Researcher: The target is bis(5'-nucleosyl)-tetraphosphatase [asymmetrical]: MSKRIAAGFIIFRRLERNPIEYLLLQTSYGEHHWTPPKGHLDKGESPLQAAQRETQEEAGLDKNDLEYYNKFEEKITYDVNGRPKHVFYYLACIRNAQQSIKLSYEHQNLIWSNLQDACHLVKHNEMQNVLRKAEEFIQNYKK

The starting minibinder is: SNLPADLAEVRRNMQNPDVRELVAELVEAVQEGDQETQWSTMSSIFRHGMSYDAFMALLEQLRAEYGGNNPQVARNFERFMRELRPADRRLQ

Here is the predicted structure of the unmutated complex.
Amino acid sequence: MSKRIAAGFIIFRRLERNPIEYLLLQTSYGEHHWTPPKGHLDKGESPLQAAQRETQEEAGLDKNDLEYYNKFEEKITYDVNGRPKHVFYYLACIRNAQQSIKLSYEHQNLIWSNLQDACHLVKHNEMQNVLRKAEEFIQNYKK
Amino acid sequence: SNLPADLAEVRRNMQNPDVRELVAELVEAVQEGDQETQWSTMSSIFRHGMSYDAFMALLEQLRAEYGGNNPQVARNFERFMRELRPADRRLQ
């Protein structure tokens, strides 16, 4: 039942004059909701391994493109057909703010968005809370 | 399209037990209407080497097999195939 567990990366960039922006991808299916890159664990994967693989597959970003923040980990739970699904979220900064994002079949659009607009787009309360926690973590992070 | 070649490719891929497990998971996701799992499982199947054309042939077989006695399941397969075609065009 590993298909009830997914993992992803909250990916942010830093721009000149410092708004932090988050990468959101829009699904090609259903109501075309917005989320960070994420997907289900494959057999034998840890959640972090799945998050890395899904970020490469869905956004074209590999480990060398990202600065990973290992002290951030959040979990959300949501219901699908009366059964819970869990998503683990990790945090990374894209090293090159101008790098092109390469979508897979699963997504039809992307946006880099500040916290307020990202929360509006994701709509789901637990995802909004995780994005707020990510912003707080980024703003308070000591090198 | 070359349906006999696509179906031959499906049969070759199905010799892999990991692909058979993924196809079973795909069918379950379609039966439940779980689109997130449908598309995620499709991506896993592509990672094992199945082409888009073979995957579309597979979906048609599955629709015929699982949707013949359940109109909602048939509609779920039809929706999946319909949504997949526009996404493919954007990525080609």

Modeller: All structures and binding outcomes here are predictions, with no experimental measurements behind them.

Researcher: The first candidate is W39I. In helix 3, the binder's W39 lies against target S28, Y29, Y105 and E106. How does isoleucine fare?

Modeller: Predicted affinity is about the same, so the starting design remains the parent sequence, the one to build on and compare against. I39 keeps target Y29 and E106 but loses S28 and Y105. A smaller hydrophobic side chain apparently covers enough of this patch.

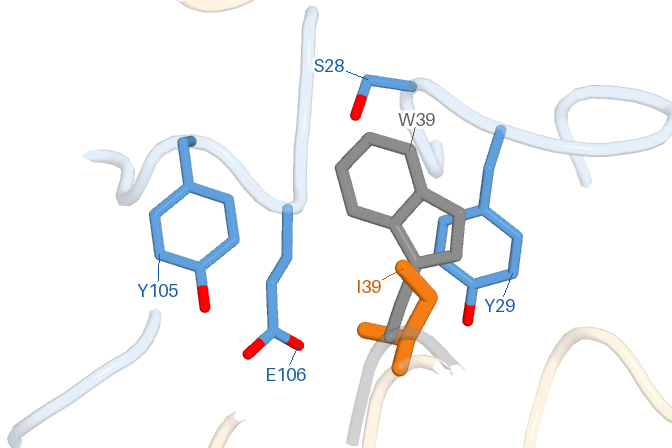
W39I beside target S28, Y29, Y105 and E106, with the old side chain gray, the new one orange and target residues blue. Here and below, any dashes link polar atoms that lie close in one sampled model; the description keeps to bonds found in a majority of the models.

Researcher: What about W39K, at that same patch?

Modeller: It is less likely to bind, by the model, and is dropped. The binder cannot be placed reliably, so there are no new contacts to interpret. A charged tip may be costly to bury against the target's tyrosines.

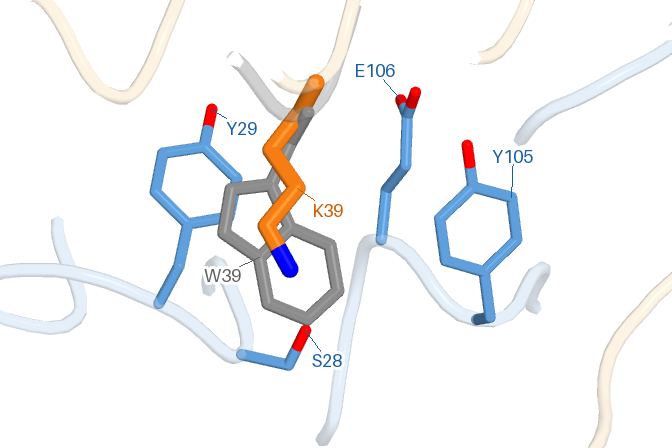
W39K with target S28, Y29, Y105 and E106.

Researcher: W39G+S43Y removes the tryptophan side chain and replaces binder S43, which hydrogen-bonds to target E106. What happens?

Modeller: Predicted affinity falls, and neither mutation is kept. G39 only grazes target Y29, while Y43 rests against Y29, Y105 and E106. The binder shifts, gaining salt bridges to target R83 and E106, but its Q35 leaves target Y29 and its S40 leaves target H40. A ring one helical turn along does not seem to substitute for bulk at position 39.

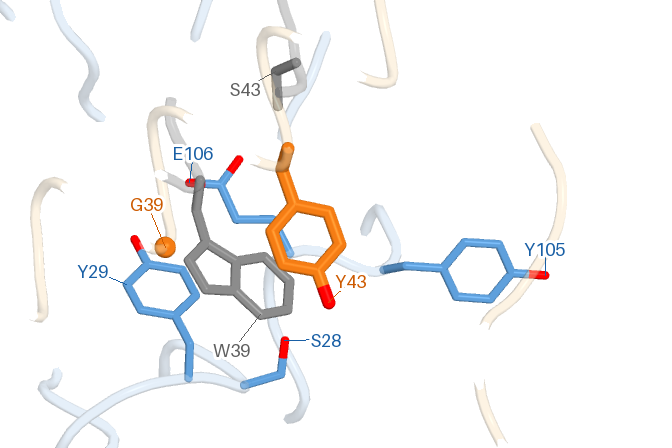
W39G+S43Y with target S28, Y29, Y105 and E106.

Researcher: And E25R+L91D? Binder E25, in helix 2, just brushes target K3, and L91, in helix 5, has no consistent partner.

Modeller: This candidate scores level with the parent sequence and is not adopted. Neither new residue holds a target contact, which may explain the tolerance. Binder E36 loses its hydrogen bond to target Y78, and binder S40 loses target H40, without evident cost.

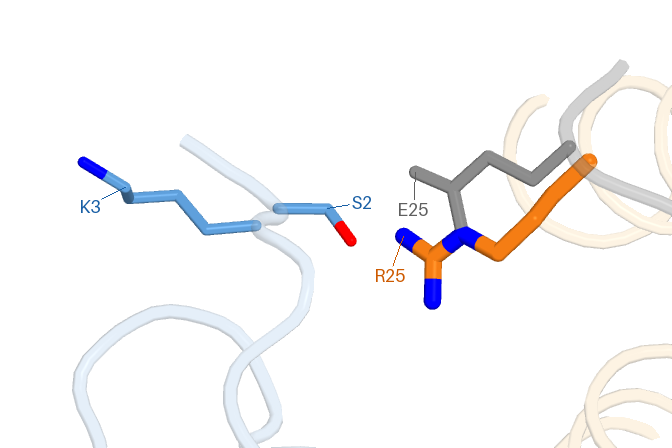
E25R with target S2 and K3.

Researcher: Binder Q35, in helix 3, leans on target Y29. What does Q35L do?

Modeller: Expected affinity hardly moves, so glutamine stays. Leucine leans on the same tyrosine, suggesting that either side chain supplies enough surface there.

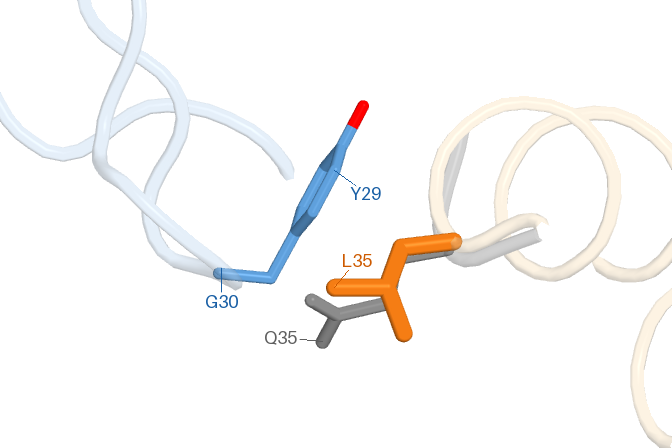
Q35L with target Y29 and G30.

Researcher: W39N+S43Q changes the tryptophan on the target's tyrosines and the serine bonded to target E106. How does it compare?

Modeller: It is a poorer predicted binder and is set aside. N39 reaches only target Y29, Q43 touches E106 without the hydrogen bond, and binder F46 comes off target Y105. Thinner coverage of the tyrosines is a plausible cause, though the mutations' effects cannot be separated.

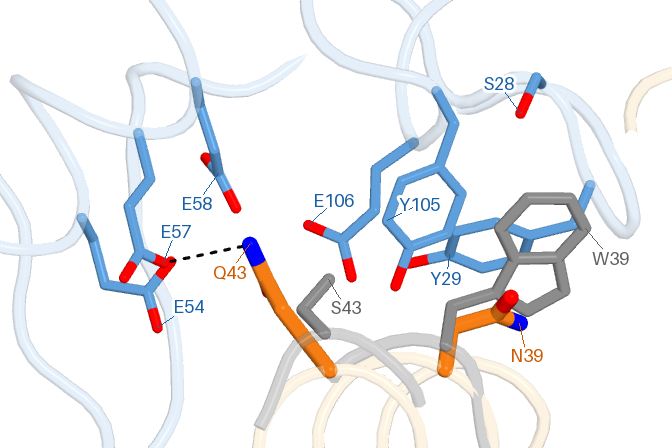
W39N+S43Q with target S28, Y29, E54, E57, E58, Y105 and E106.

Researcher: D34 sits in a binder loop and forms a salt bridge with target K85. What comes of D34V?

Modeller: Predicted affinity holds steady, and the parent sequence stands. Valine contacts target V80, binder E21 gains a salt bridge to target K43, and binder S40 loses its packing against target H40. These gains and losses may roughly cancel.

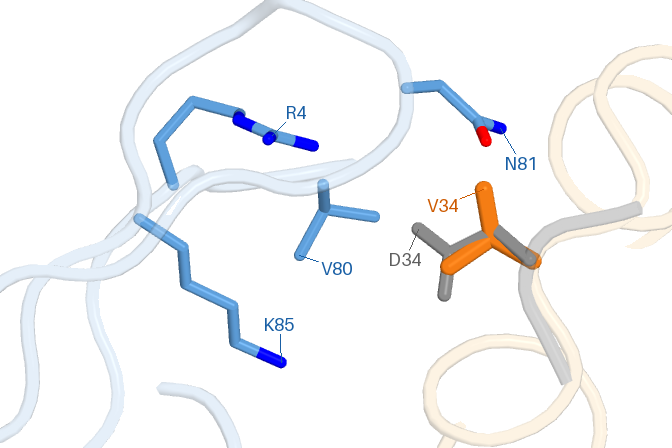
D34V with target R4, V80, N81 and K85.

Researcher: Next is Q35R+E36F. Both original residues touch target Y29, and E36 also makes a salt bridge to target K38 and a hydrogen bond to Y78.

Modeller: The pair is expected to reduce affinity and is discarded. No dependable binding arrangement emerges. Removing the acidic partner of target K38 while adding a positive charge nearby could be responsible, but neither mutation is isolated.

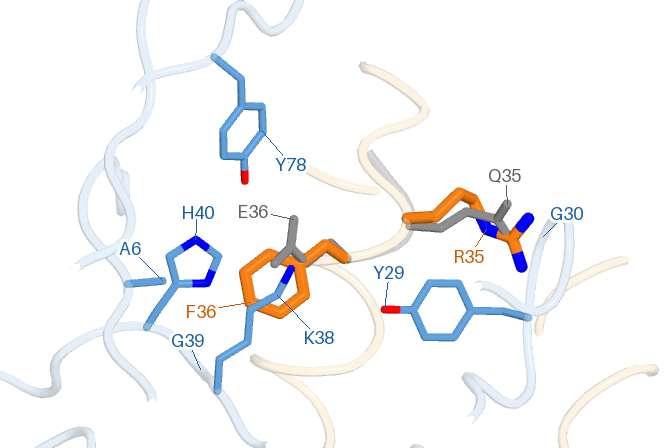
Q35R+E36F with target A6, Y29, G30, K38, G39, H40 and Y78.

Researcher: Binder S40, in helix 3, touches target H40, hydrogen-bonds to it, and has a backbone hydrogen bond with target E106. What about S40D?

Modeller: Predicted affinity rises, and this becomes the parent sequence. D40 keeps the packing and hydrogen bond with target H40, and a carboxylate may be a stronger partner for histidine than a hydroxyl is. The contacts explain the gain only partly, since D40 also sits near the target's acidic E58 and E106, and binder F46 loses target Y105.

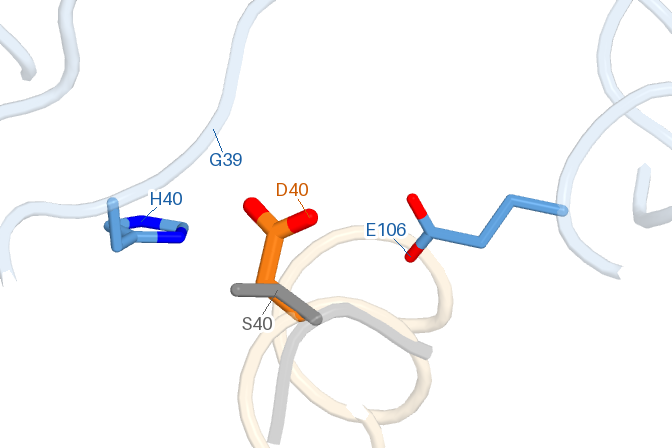
S40D with target G39, H40 and E106.

Researcher: In this parent sequence, T37 of helix 3 only skims target R4 and H40. How does T37S do?

Modeller: It is about as likely to bind, by the model, so the parent sequence is unchanged. S37 hydrogen-bonds to target K85, and binder D34 gains a salt bridge to that lysine. Such polar contacts may earn little more than the interactions with water they replace.

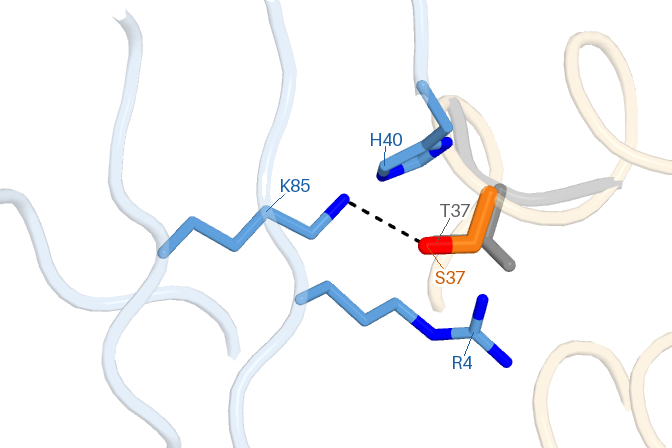
T37S with target R4, H40 and K85.

Researcher: Consider D40K+E83Y. Binder D40 engages target H40, while E83, in helix 5, lies against target Y29 and hydrogen-bonds to the backbone of G30.

Modeller: That candidate scores far below the parent sequence and is rejected. K40 forms salt bridges with target E54 and E58, bonds to the K38 backbone and touches G39 and E106, but gives up H40. Y83 merely brushes target S28, G30 and H32. Although binder F46 regains target Y105, links to target D42 and K43 disappear. The new salt bridges apparently cannot repay the losses, and either mutation could be responsible.

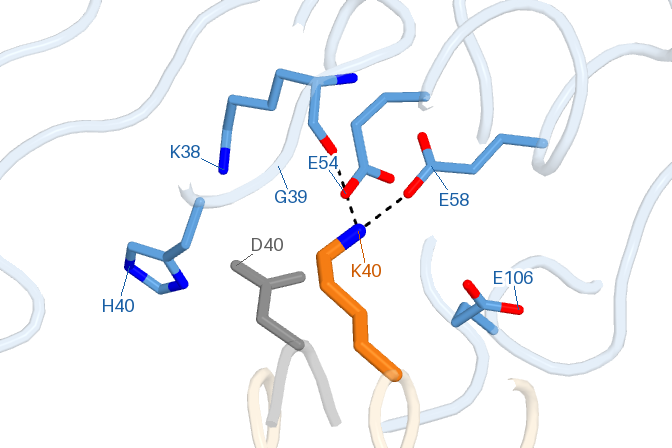
D40K with target K38, G39, H40, E54, E58 and E106.

Researcher: What about E36L+D40T? Binder E36 now pairs with target K38 and K85, and D40 with target H40.

Modeller: Predicted affinity falls sharply, so both acids stay. The binder's placement is too uncertain to read contacts from. Leucine cannot form the lysine salt bridges and threonine removes the favorable aspartate, so both may contribute.

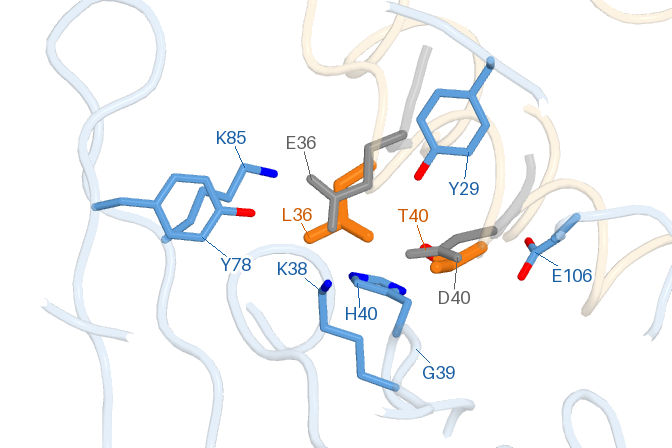
E36L+D40T with target Y29, K38, G39, H40, Y78, K85 and E106.

Researcher: Then R47P+R90H. Binder R47, in helix 3, forms salt bridges with target D42 and E57 and lies along R53. Binder R90, in helix 5, hydrogen-bonds to target S28 and the Y105 backbone, and touches Q108.

Modeller: This is a poorer predicted binder, and the arginines remain. Neither replacement keeps a stable target contact. Binder R89 takes over the Y105 backbone bond and F46 returns to that tyrosine, but further links to target D42, K43 and R83 vanish. Lost polar contacts probably matter, and proline may also disturb helix 3.

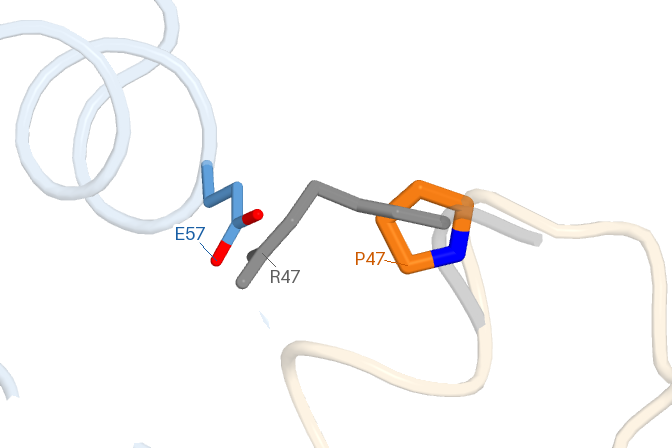
R47P with target E57, the old binder laid onto the new pose.

Researcher: How about T37S+P86A? Binder T37 has only glancing contact with target R4 and H40, and P86, in helix 5, has no regular target partner.

Modeller: The pair is expected to enhance affinity greatly and becomes the parent sequence. S37 just skims target H40 and K85, and A86 has no steady partner either. Elsewhere, binder F46 and D88 settle against target Y105, with D88 adding a hydrogen bond. Since T37S alone makes little difference, P86A appears important, by itself or together with S37. Alanine restores the backbone NH that proline lacks, which may let helix 5 sit better around Y105.

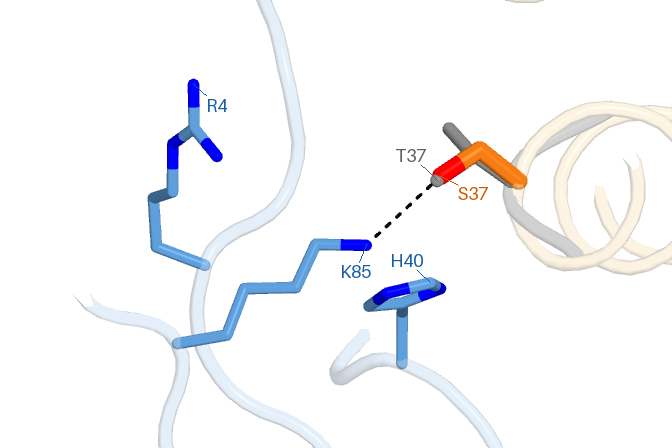
T37S with target R4, H40 and K85.

Researcher: E83Y+R90Y puts tyrosines into helix 5. Binder E83 still contacts target Y29 and the G30 backbone, and R90 bonds to target S28 and touches Q108. What is the result?

Modeller: It is far less likely to bind, by the model, and is not kept. Y83 rests on target Y29 and H32, while Y90 touches Q108 and bonds to its backbone. The hydrogen bonds to target G30 and S28 are gone, suggesting that aromatic bulk is a poor replacement for polar links to this loop.

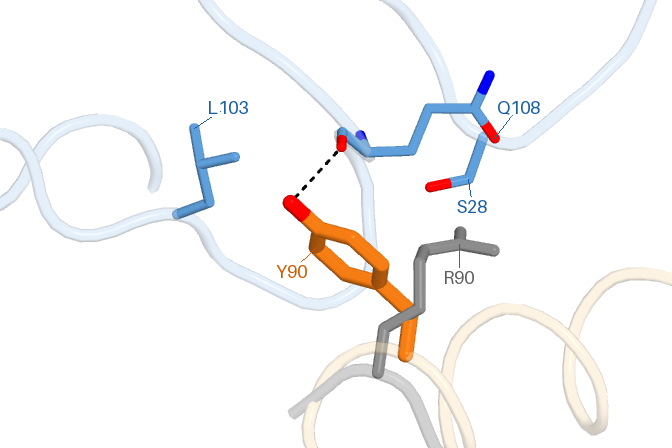
R90Y with target S28, L103 and Q108.

Researcher: And E36K+E83V, which changes that same E83 along with the binder's salt-bridge partner for target K38?

Modeller: Predicted affinity falls steeply, and the parent sequence stays. K36 touches target Y29 but sits near the positive K38. V83 contacts target S28 in place of Y29 and G30. Binder W39 also loses target S28, and binder S43 its bond to target E106. Charge repulsion and missing hydrogen bonds are likely contributors, in unknown proportions.

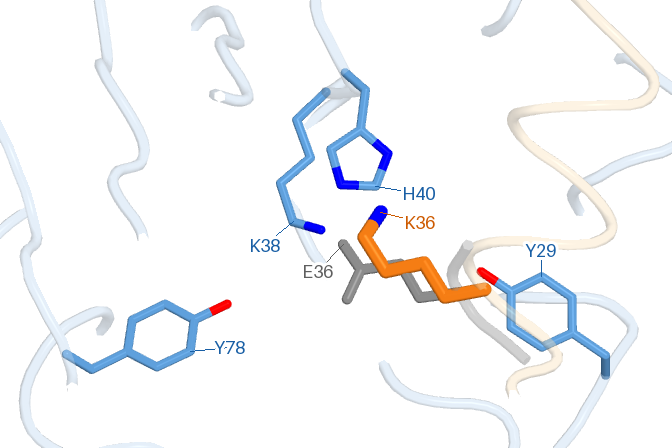
E36K with target Y29, K38, H40 and Y78.

Researcher: Binder Y52, in helix 4, and L91, in helix 5, both now touch target Y105. What does Y52F+L91R do?

Modeller: It scores about even with the parent sequence and is not carried forward. F52 keeps target Y105, so the hydroxyl seems dispensable. R91 lies along target S104 and Y105 and bonds to the L103 backbone. That may offset binder L84 leaving Y105, while binder R90 moves its hydrogen bond from target S28 to Q108.

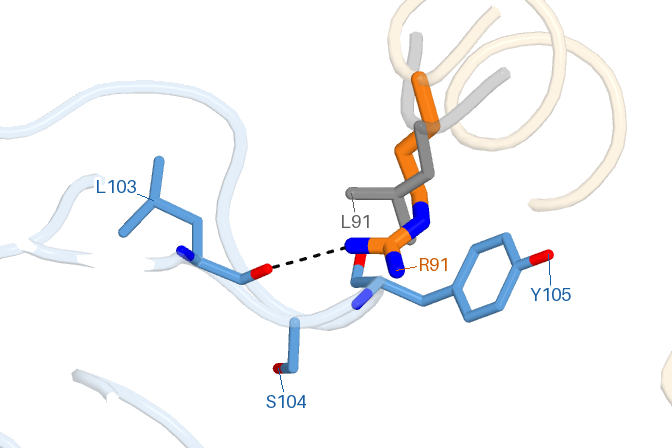
L91R with target L103, S104 and Y105.

Researcher: Binder A87, in helix 5, also sits against target Y105. How does A87I compare?

Modeller: It is a much poorer predicted binder, so alanine stays. Isoleucine reaches target S28 as well as Y105, but binder R90 loses both S28 and Q108. The branched side chain probably crowds a close fit and displaces the arginine.

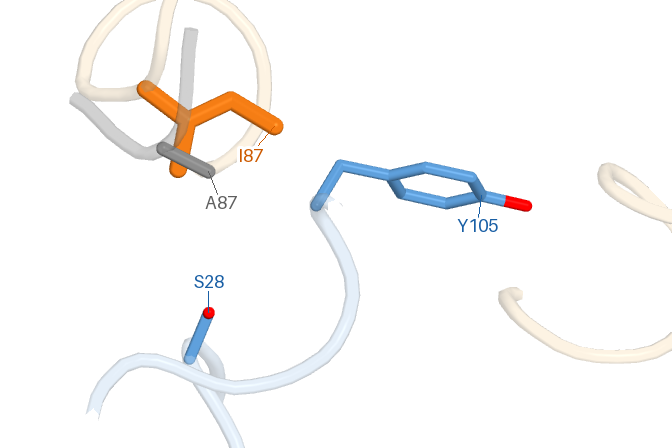
A87I with target S28 and Y105.

Researcher: What about W39Q? Binder W39 still spans target S28, Y29, Y105 and E106.

Modeller: This mutation is expected to reduce affinity greatly and is rejected. Q39 retains only target Y29. Binder L84 and D88 lose their packing against target Y105, and binder R90 its bond to target S28. Hydrophobic bulk here may help seat helix 5 as well as cover the target, consistent with isoleucine being tolerated in the starting design.

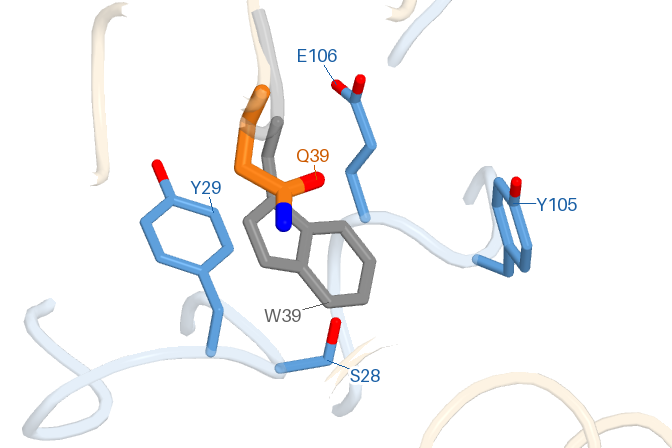
W39Q with target S28, Y29, Y105 and E106.

Researcher: Which sequence is best overall?

Modeller: The one carrying T37S+S40D+P86A, a far better predicted binder than the start, with a confidently modelled interface: SNLPADLAEVRRNMQNPDVRELVAELVEAVQEGDQESQWDTMSSIFRHGMSYDAFMALLEQLRAEYGGNNPQVARNFERFMRELRAADRRLQ

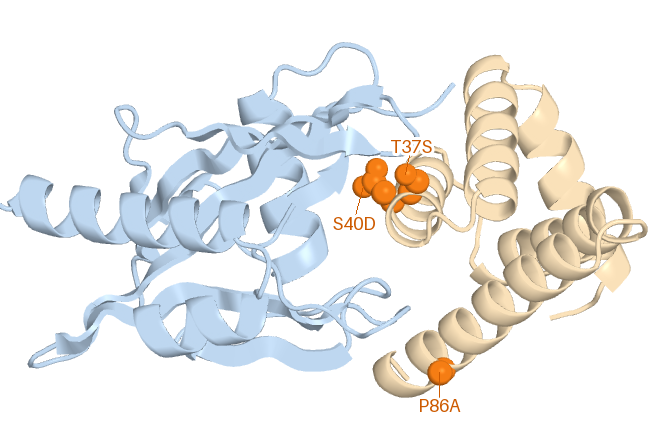
The whole final complex, with the target pale blue, the binder pale orange and the side chains of T37S+S40D+P86A as orange spheres.

Researcher: What does this target want from a binder?

Modeller: The predictions favor hydrophobic coverage of target Y29 and Y105, bordered by matched polar contacts. Binder position 39 needs a sizeable hydrophobic side chain, with tryptophan reaching both tyrosines. Binder F46, Y52, L84, A87, D88 and L91 gather around Y105, which appears to work best with a small residue at 87 and alanine in place of proline at 86.

Along helix 3, they favor glutamate at 36 for target K38, aspartate at 40 for target H40, serine at 43 for target E106, and arginine at 47 for target D42 and E57. In helix 5, E83 and R90 supply hydrogen bonds to target G30 and S28. Among these polar positions only 40 is changed alone, so the other preferences are less certain.

Binder positions 25, 34, 35, 37, 52 and 91 each tolerate at least one substitution. The changes to avoid are tiny or polar residues at 39, branched bulk at 87, and combinations that strip the acids from 36, 40 or 83 or the arginines from 47 or 90, even when the replacements make new contacts of their own.